Shaping a nanobody against a fungal DOPA 4,5-dioxygenase

A phenylalanine sits on a loop at this site, offering a flat, oily ring among charged neighbours. It belongs to our target, a DOPA 4,5-dioxygenase from Dikarya. Every structure and binding effect here was computed, not measured.

The target: MADPSLYTYPSPLKGYEDLPTLPDEKNDSGPNAKSYINPPSATKSSAYTQFPSPITNGTRGGFDIHIYFQQTSESQTTYAKQLHERIRREFPELRVYSLFERPIGPHPIGMFEVNVFTPEQFGAFVSWLVVWRGPLSALVHPNTGEDLRDHSQRATWLGQPFPLDLGLLRELTSKA

The starting nanobody: EVQLVESGGGLVQAGGSLRLSCVASGITFNPYLQAWYRQPPGNERDWVATIYKGFPTYADSVKGRFTVSRDNAKNTLYLQMNSLEPEDTATYYCWDDDNKIWGQGTLVTVSS

In silico complex, binder last:
């Protein structure tokens, strides 16, 4: 039977159901004009300092970022190697893996992987990558222990998405 | 500083089994990709099996007979070899892609 959890989601208001109605008041002018005036909070969201559940943030970090290149294209391969070096120079604290110039695991073309361990690293690296990825696509997925969902329903792409070998992930998930 | 040491090789009759071990020192975390290769006498080193983040893959010649696994607590890569054939005779090498290093090798001889 197909796994219906890939198509259902908990309510984003879980835990907030009994709170007062939010005000409709908006900022009148200035750089925030037409945005809502939000009620203040005594504390910032924990999401600023910790990845939210169900992200495990274990030895592989909270997110894997896979940067893809068509390994048969000299220009894409050159760009990927240059980007790989630039990431290592710009973000020496991040875990950066070797380039694979062939498919491996669920990845259909050449790629390399970067792990991020904190919301601060995620915010800095992902925003930087939006600017510097050039012609290359990137897959951003969390680590939650549910590999199939992490590479599908929970995946985010920068640039053109590529089809992953989800059959491989389904096979390994059923054995776990 | 980083070293891979294979063990478990030896002489075995056709149809038999062996388990190879590869113990890593100087690396104590999250191995990304490790592999087994083998070099038959007088031939080039051939790929046998890879483990990529828990995803094993195998050369066609060993699929169904060999199993690669990893024990992170012991920092050890394994190759379980079943239904051994004389063609499996080779020196078996461990490869760690993260550090780009080979082990010293362990000899497996399968007699007919």
């Amino acid at each position: 039977m197909a796994d219906p959890s890939l198509y259902t989601y908990p309510s984003p208001l879980k835990g907030y159901e009994d709170l007062p109605t939010l005000p409709d008041e908006k900022n009148d002018s200035g750089p925030n004009a037409k945005s809502y005036i939000n009620p203040p909070s005594a504390t910032k969201s924990s999401a600023y300092t910790q990845f939210p559940s169900p992200i495990t943030n274990g030895t592989r970090g909270g997110f894997d970022i896979h940067i893809y290149f068509q390994q048969t294209s000299e220009s894409q391969t050159t760009y990927a190697k240059q980007l790989h070096e630039r990431i290592r120079r710009e973000f020496p604290e991040l875990r950066v893996y070797s380039l694979f110039e062939r498919p491996i695991g669920p990845h259909p073309i050449g790629m390399f992987e970067v792990n991020v361990f904190t919301p601060e690293q995620f915010g800095a690296f992902v925003s930087w990558l939006v600017v510097w990825r050039g012609p290359l696509s990137a897959l951003v997925h969390p680590n939650t222990g549910e590999d199939l969902r992490d590479h599908s329903q929970r995946a985010t792409w920068l640039g053109q998405p590529f089809p992953l070998d989800l059959g491989l992930l389904r096979e390994l998930t059923s054995k776990a | 500083e980083v070293q891979l040491v294979e063990s478990g090789g030896g002489l075995v009759q056709a149809g038999g089994s062996l388990r190879l071990s590869c113990v890593a020192s100087g690396i104590t975390f999250n191995p990304y990709l490790q592999a087994w290769y083998r070099q038959p006498p007088g031939n080039e080193r051939d790929w046998v099996a890879t483990i990529y983040k828990g995803f094993p893959t195998y050369a066609d010649s060993v699929k169904g007979r060999f199993t690669v696994s990893r024990d992170n607590a012991k920092n050890t890569l394994y190759l379980q070899m079943n239904s051994l054939e004389p063609e499996d005779t080779a020196t078996y090498y461990c490869w760690d892609d993260d550090n780009k290093i080979w082990g010293q090798g362990t000899l497996v001889t399968v007699s007919s």

Numbering runs sequentially along each chain. That phenylalanine, target F100, initially met binder Y32 and L33 in CDR1. In CDR2, Y52 lay against the target's I104–H107 stretch, K53 paired with its D64 and E113, and F55 rested on its helical leucines. Each round mutated the best binder so far, the incumbent.

Round 1. N30E/Y52K changed a CDR1 asparagine that grazed target R60 and Y97, and the tyrosine that packed on I104, P106, H107 and M111 and hydrogen-bonded to H107. With these included, the binder was predicted to underperform the incumbent. No reliable pose emerged, though lysine plausibly suited that largely nonpolar patch poorly.

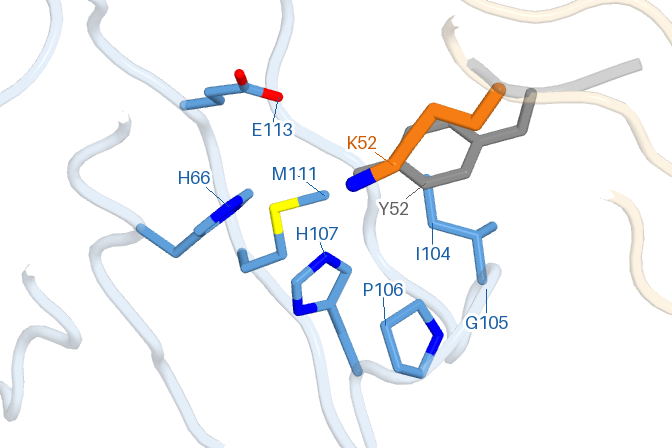
Y52K near target I104, P106, H107 and M111, with the old side chain gray, the new one orange and target residues blue. Dashes in these pictures mark polar contacts in a single prediction; the text goes by what most predictions agree on, which may be fewer bonds.

Round 2. Y32W/D97N altered the tyrosine lying on target Y97 and F100, and a CDR3 aspartate that brushed target S98 and F100. In this model, the pair appeared to leave the binder worse at binding. The pose was uncertain, so contacts could not explain why.

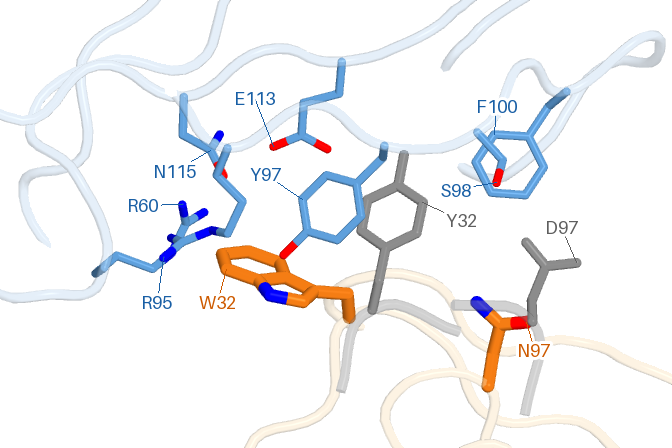
Y32W/D97N near target Y97, S98 and F100.

Round 3. Y32I/L33F/K100S changed that same tyrosine, the leucine on target F100 and I104, and a CDR3 lysine that grazed target S98. For predicted binding, the trio was highly beneficial, and it became the incumbent. The pose shifted: I32 packed on target R60 and Y97, F33 spanned target Y97, S98 and F100, and binder S100 made no lasting contact. Binder T50 and Y52 reached target F100 and T57 reached I104, while Y52 left H107. Moving the ring from position 32 to 33 may have improved the fit, though no mutation was isolated.

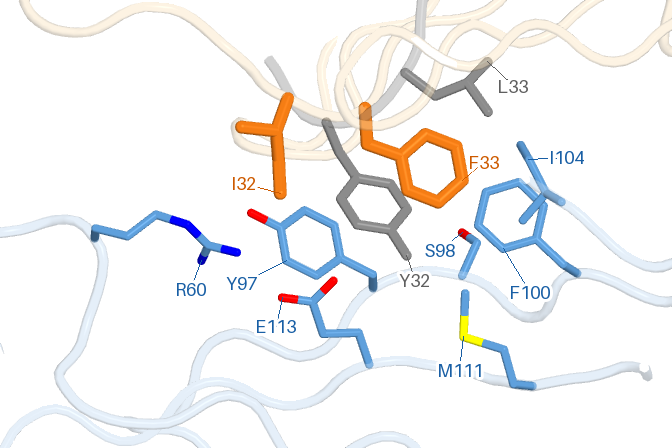
Y32I/L33F among target R60, Y97, S98 and F100.

Round 4. F33Y/Y52N/K53F replaced the newly placed ring, the tyrosine on target F100, I104 and M111, now hydrogen-bonded to E113, and the lysine bridging D64 and E113. Predicted affinity afterwards was sharply reduced. No dependable pose was found; giving up a ring and two salt bridges together was probably too much.

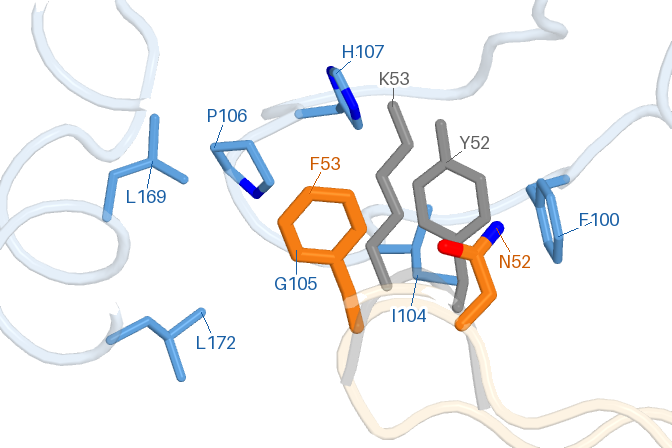
Y52N/K53F near target F100, I104, P106 and L169.

Round 5. I32Y/F33L/T57S reverted the two CDR1 residues covering target R60 and Y97 through F100, and trimmed the CDR2 threonine on I104. The binder appeared, in the model, to bind less tightly. Y32 gained a hydrogen bond to target E113, but L33 held only F100 and S57 had no stable partner. Binder Y52 returned to H107, and both it and T50 left target F100, suggesting that packing around that ring was worth more than the added hydrogen bonds.

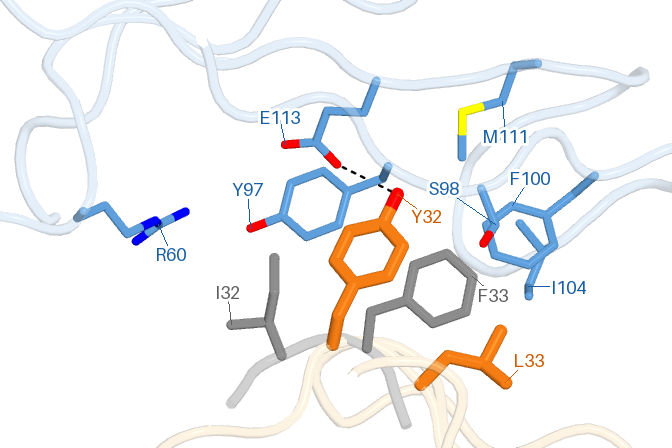
I32Y/F33L near target Y97, F100 and E113.

Round 6. T57D/Y58R changed the threonine on target I104 and a tyrosine whose backbone hydrogen-bonded to target R102. In this variant, predicted recognition improved over the incumbent, and both mutations were carried forward. D57 formed a salt bridge with R102, which R58 only skimmed. Pairing an acid with that arginine was the likeliest source of the gain.

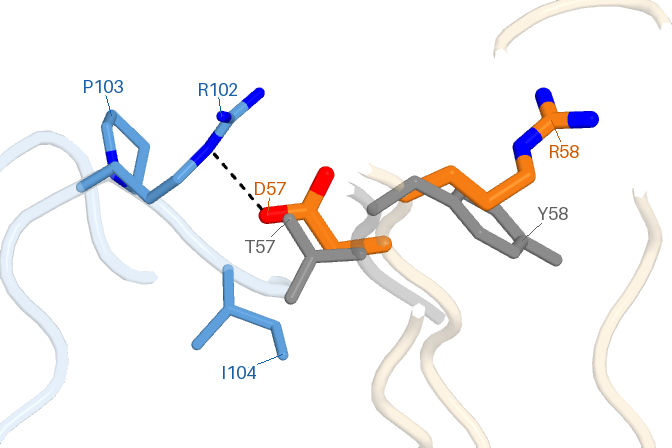
T57D/Y58R beside target R102, P103 and I104.

Round 7. K53S/F55I removed the lysine bridging target D64 and E113, and the ring on G105, P106, L168, L169 and L172. With both included, the binder was expected to fall far behind the incumbent. The pose moved, S53 hydrogen-bonded to target R60, I55 kept only P106 and L169, and binder F33 slid off target Y97 and S98. The smaller side chains apparently could neither pair with the acids nor cover the leucines.

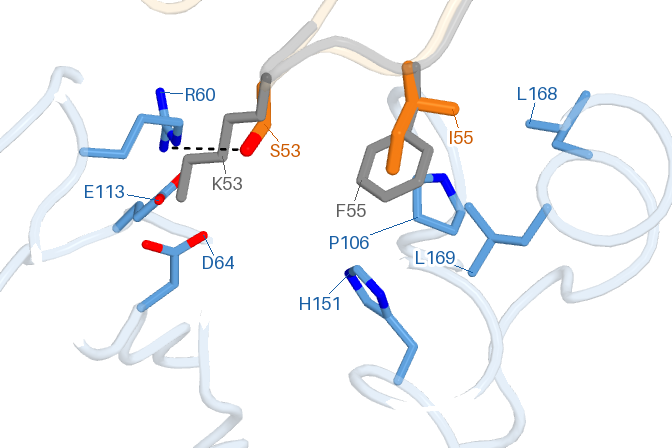
K53S/F55I near target R60, D64, P106, E113 and L169, with the old binder laid onto the new pose.

Round 8. N30I/I32L changed the asparagine grazing target R60 and the isoleucine packed on target Y97. In this model, the pair left the binder poorer at binding. I30 made a backbone hydrogen bond to R60, and L32 packed on R60 instead of Y97. Leucine branches farther from the backbone than isoleucine, which may have cost it the tyrosine.

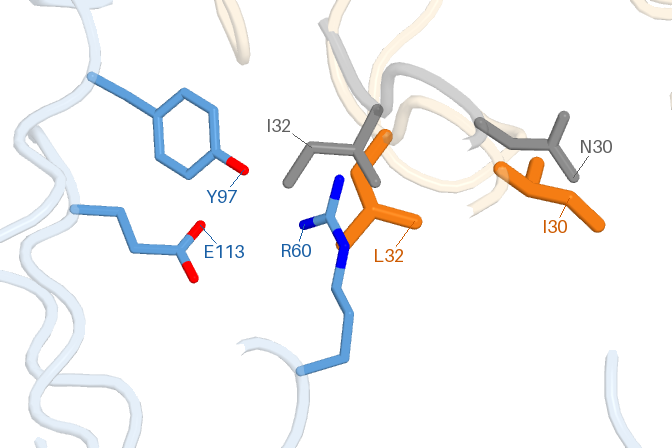
N30I/I32L near target R60 and Y97.

Round 9. F29W/F33L/D97K altered a CDR1 ring on target R60, the ring spanning target Y97 to F100, and the aspartate that now packed on target Y97 and hydrogen-bonded to S98. For modelled binding, the combination was very harmful. W29 moved to target R95, L33 to F100 and I104, and K97 bonded to the target's L99 backbone. Binder D98 lost its bonds to target R60 and Y97, while binder K53 crowded the like-charged R60. Disrupting this polar network probably contributed.

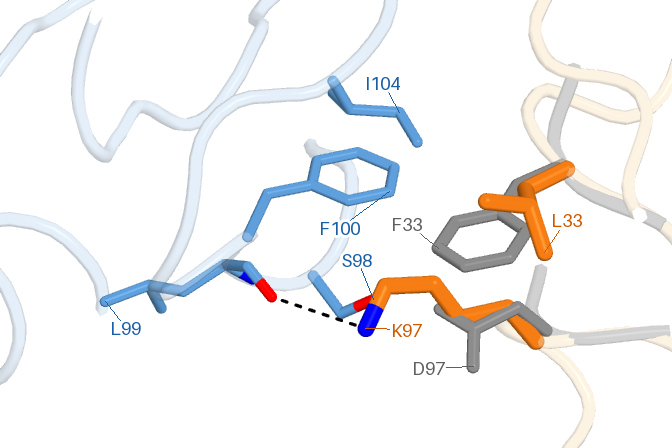
F33L/D97K near target S98, L99, F100 and I104, with the old binder laid onto the new pose.

Round 10. N30Q/N99Y changed the asparagine at the fringe of target R60 and a CDR3 asparagine with no regular partner. Computed affinity after these mutations was improved, making this the incumbent. Q30 still only brushed R60, Y99 found no steady partner, and binder F29 shifted from R60 to target R95. The contacts offered no clear explanation.

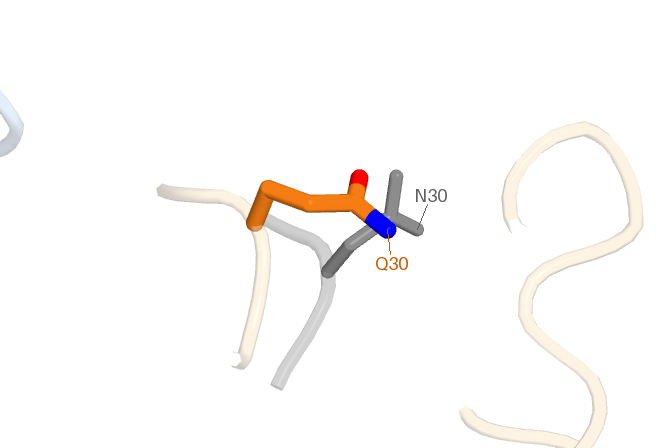
N30Q, with no target residue close enough to be drawn.

Round 11. Q30Y/I32E replaced that glutamine near target R60 and the isoleucine on R60 and Y97. The binder was predicted to bind much less tightly. Y30 made no lasting contact; E32 formed a salt bridge with R60 but lost Y97, and binder K53 ended up near R60's positive charge. The new bridge seemingly did not repay the lost nonpolar packing.

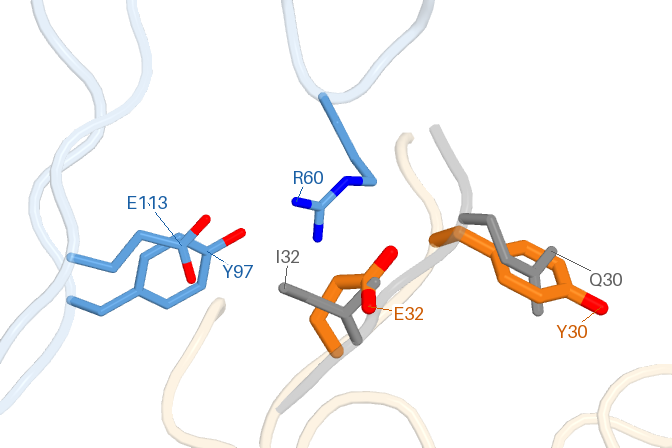
Q30Y/I32E near target R60, Y97 and E113.

Round 12. F33L/D57L exchanged the ring on target Y97, S98 and F100 and the aspartate paired with R102. In this variant, modelled recognition was far poorer than in the incumbent. L33 lost target S98, L57 packed on R102 and I104 without a salt bridge, and binder D97 stopped packing on target Y97 and S98. Lost charge pairing and looser packing could each have mattered.

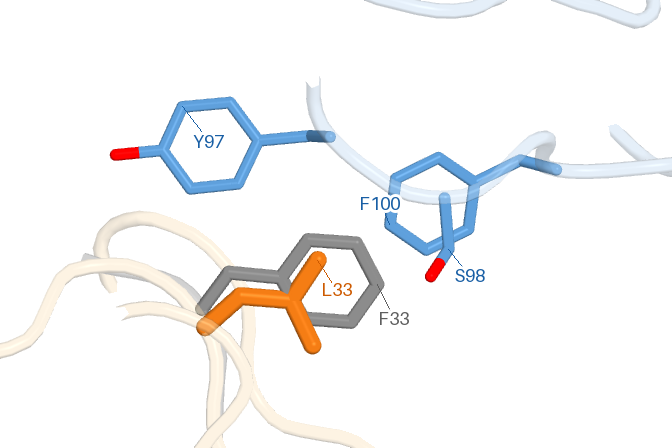
F33L against target Y97, S98 and F100.

Round 13. F33R/F55N replaced two rings, one on target Y97 through F100, the other on G105, P106 and the helical leucines. Carrying these, the binder was predicted to trail the incumbent badly. R33 kept target F100 and bonded to the L99 backbone, while N55 retained only G105. Polar side chains presumably made poor covers for these oily surfaces.

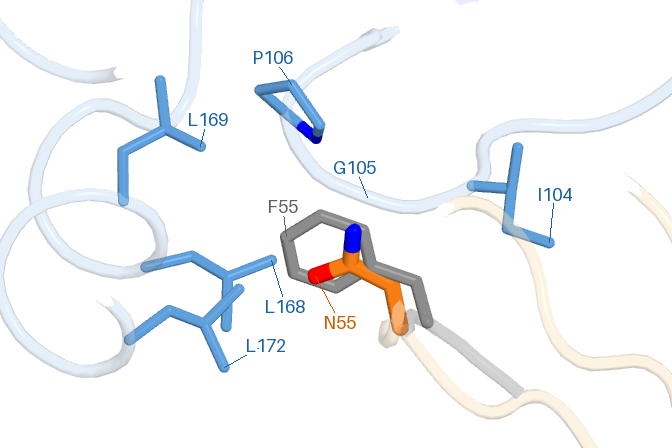
F55N near target G105, P106, L168, L169 and L172.

Round 14. F29D/Y52P/D97E changed the ring on target T59 and R95, the tyrosine on F100, I104 and M111, and the aspartate bonded to target S98. In this model, the three left the binder far worse at binding. No trustworthy pose resulted. Proline could neither fill the tyrosine's space nor reach target E113, and may have bent CDR2.

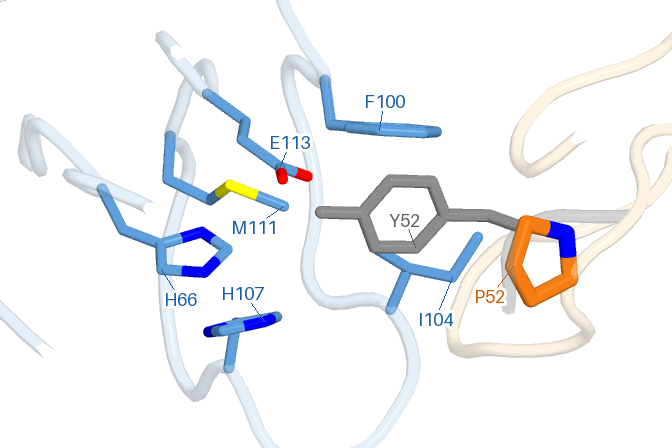
Y52P near target F100, I104, M111 and E113, with the variant laid onto the earlier design's pose.

Round 15. F29I/F33L made aliphatic the ring on target T59 and R95 and the ring on target Y97, S98 and F100. For predicted binding, this was strongly detrimental. I29 touched T59 and R60 instead of R95, and L33 again missed target S98. Hydrophobicity alone was apparently insufficient at one or both positions.

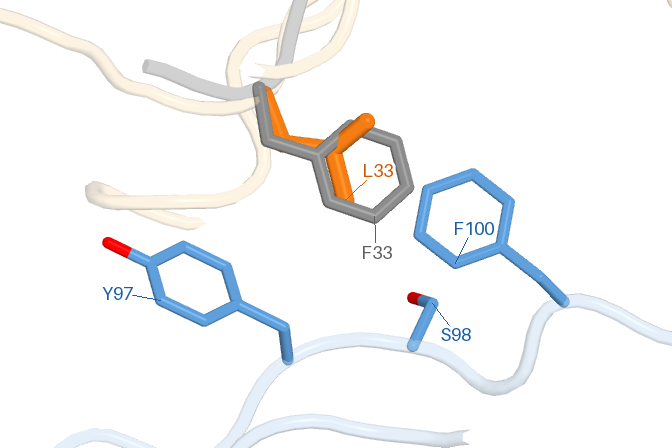
F33L beside target Y97, S98 and F100.

Round 16. F33Y/D98V added a hydroxyl to the ring spanning target Y97 to F100 and removed the CDR3 aspartate bonded to target R60 and Y97. Expected affinity afterwards was greatly reduced. Y33 held only target F100, V98 merely grazed Y97, and binder D97 lost its packing. Valine could not replace the acid's bonds, and the hydroxyl may have fitted poorly too.

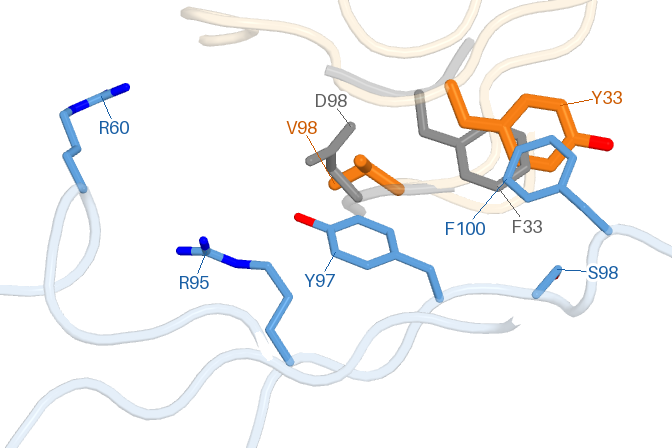
F33Y/D98V near target R60, Y97, S98 and F100.

Round 17. F29A/F33L/D98Y changed the rings on target T59 and R95 and on Y97 through F100, along with the aspartate bridging R60. The binder appeared, by prediction, to bind far less tightly. A29 lost steady contact, L33 kept only target F100, and Y98 just skimmed R95. Binder I32 and D97 also lost packing, suggesting that CDR1 and CDR3 had loosened together.

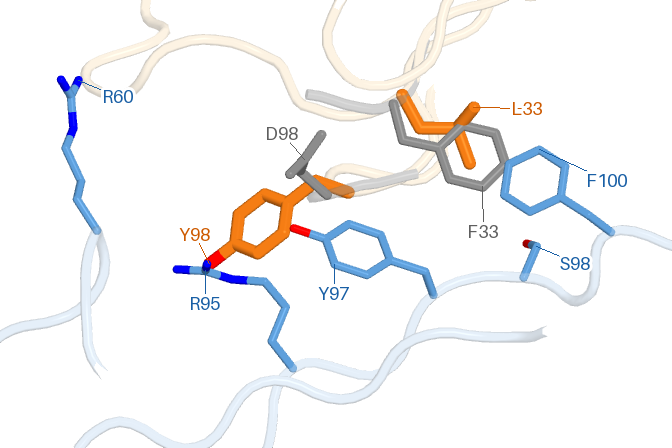
F33L/D98Y near target R60, R95, Y97 and F100.

Round 18. F29I/Y52P replaced the ring on target T59 and R95 and the tyrosine on F100, I104, M111 and E113. In this variant, predicted recognition fell far below the incumbent's. The pose was unresolved, as with every replacement of Y52, which implicated that tyrosine, although it was never changed alone.

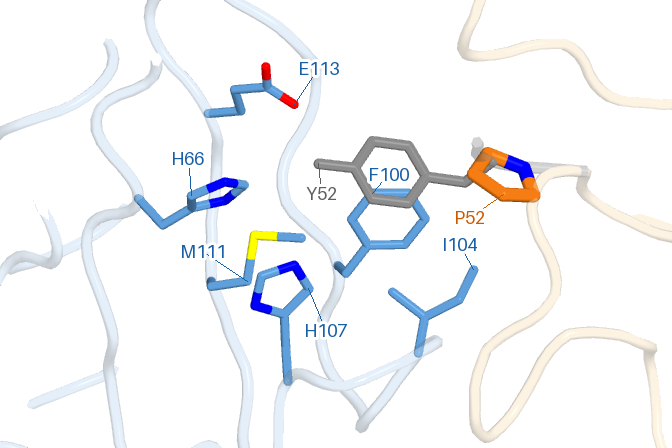
Y52P near target F100, I104 and M111, with the variant laid onto the earlier design's pose.

The best design overall came from round 10 and carried N30Q/Y32I/L33F/T57D/Y58R/N99Y/K100S. It had a confidently modelled interface and was predicted to bind far better than the start.

Its sequence: EVQLVESGGGLVQAGGSLRLSCVASGITFQPIFQAWYRQPPGNERDWVATIYKGFPDRADSVKGRFTVSRDNAKNTLYLQMNSLEPEDTATYYCWDDDYSIWGQGTLVTVSS

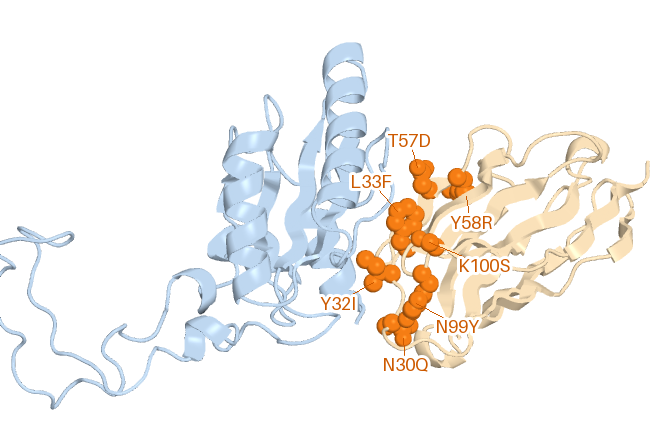
The whole final complex, target pale blue and binder pale orange, with side chains that differ from the start as orange spheres.

So what did this target want? Mutations always came in groups, so the lessons for single positions are inferences. The predictions favored enclosing target F100 with binder F33, T50 and Y52, the last also hydrogen-bonding to target E113. They favored isoleucine at binder position 32 against target Y97, and phenylalanines at 29, on target T59 and R95, and at 55, on the helical leucines.

Around that packing, they favored matched polar partners: binder K53 with target D64 and E113, binder D57 with target R102, binder D98 with target R60, and binder D97 hydrogen-bonding to target S98. They disfavored designs that replaced Y52 or F33, shrank the other rings, removed those charge pairs, or gave up nonpolar packing for a new polar bond.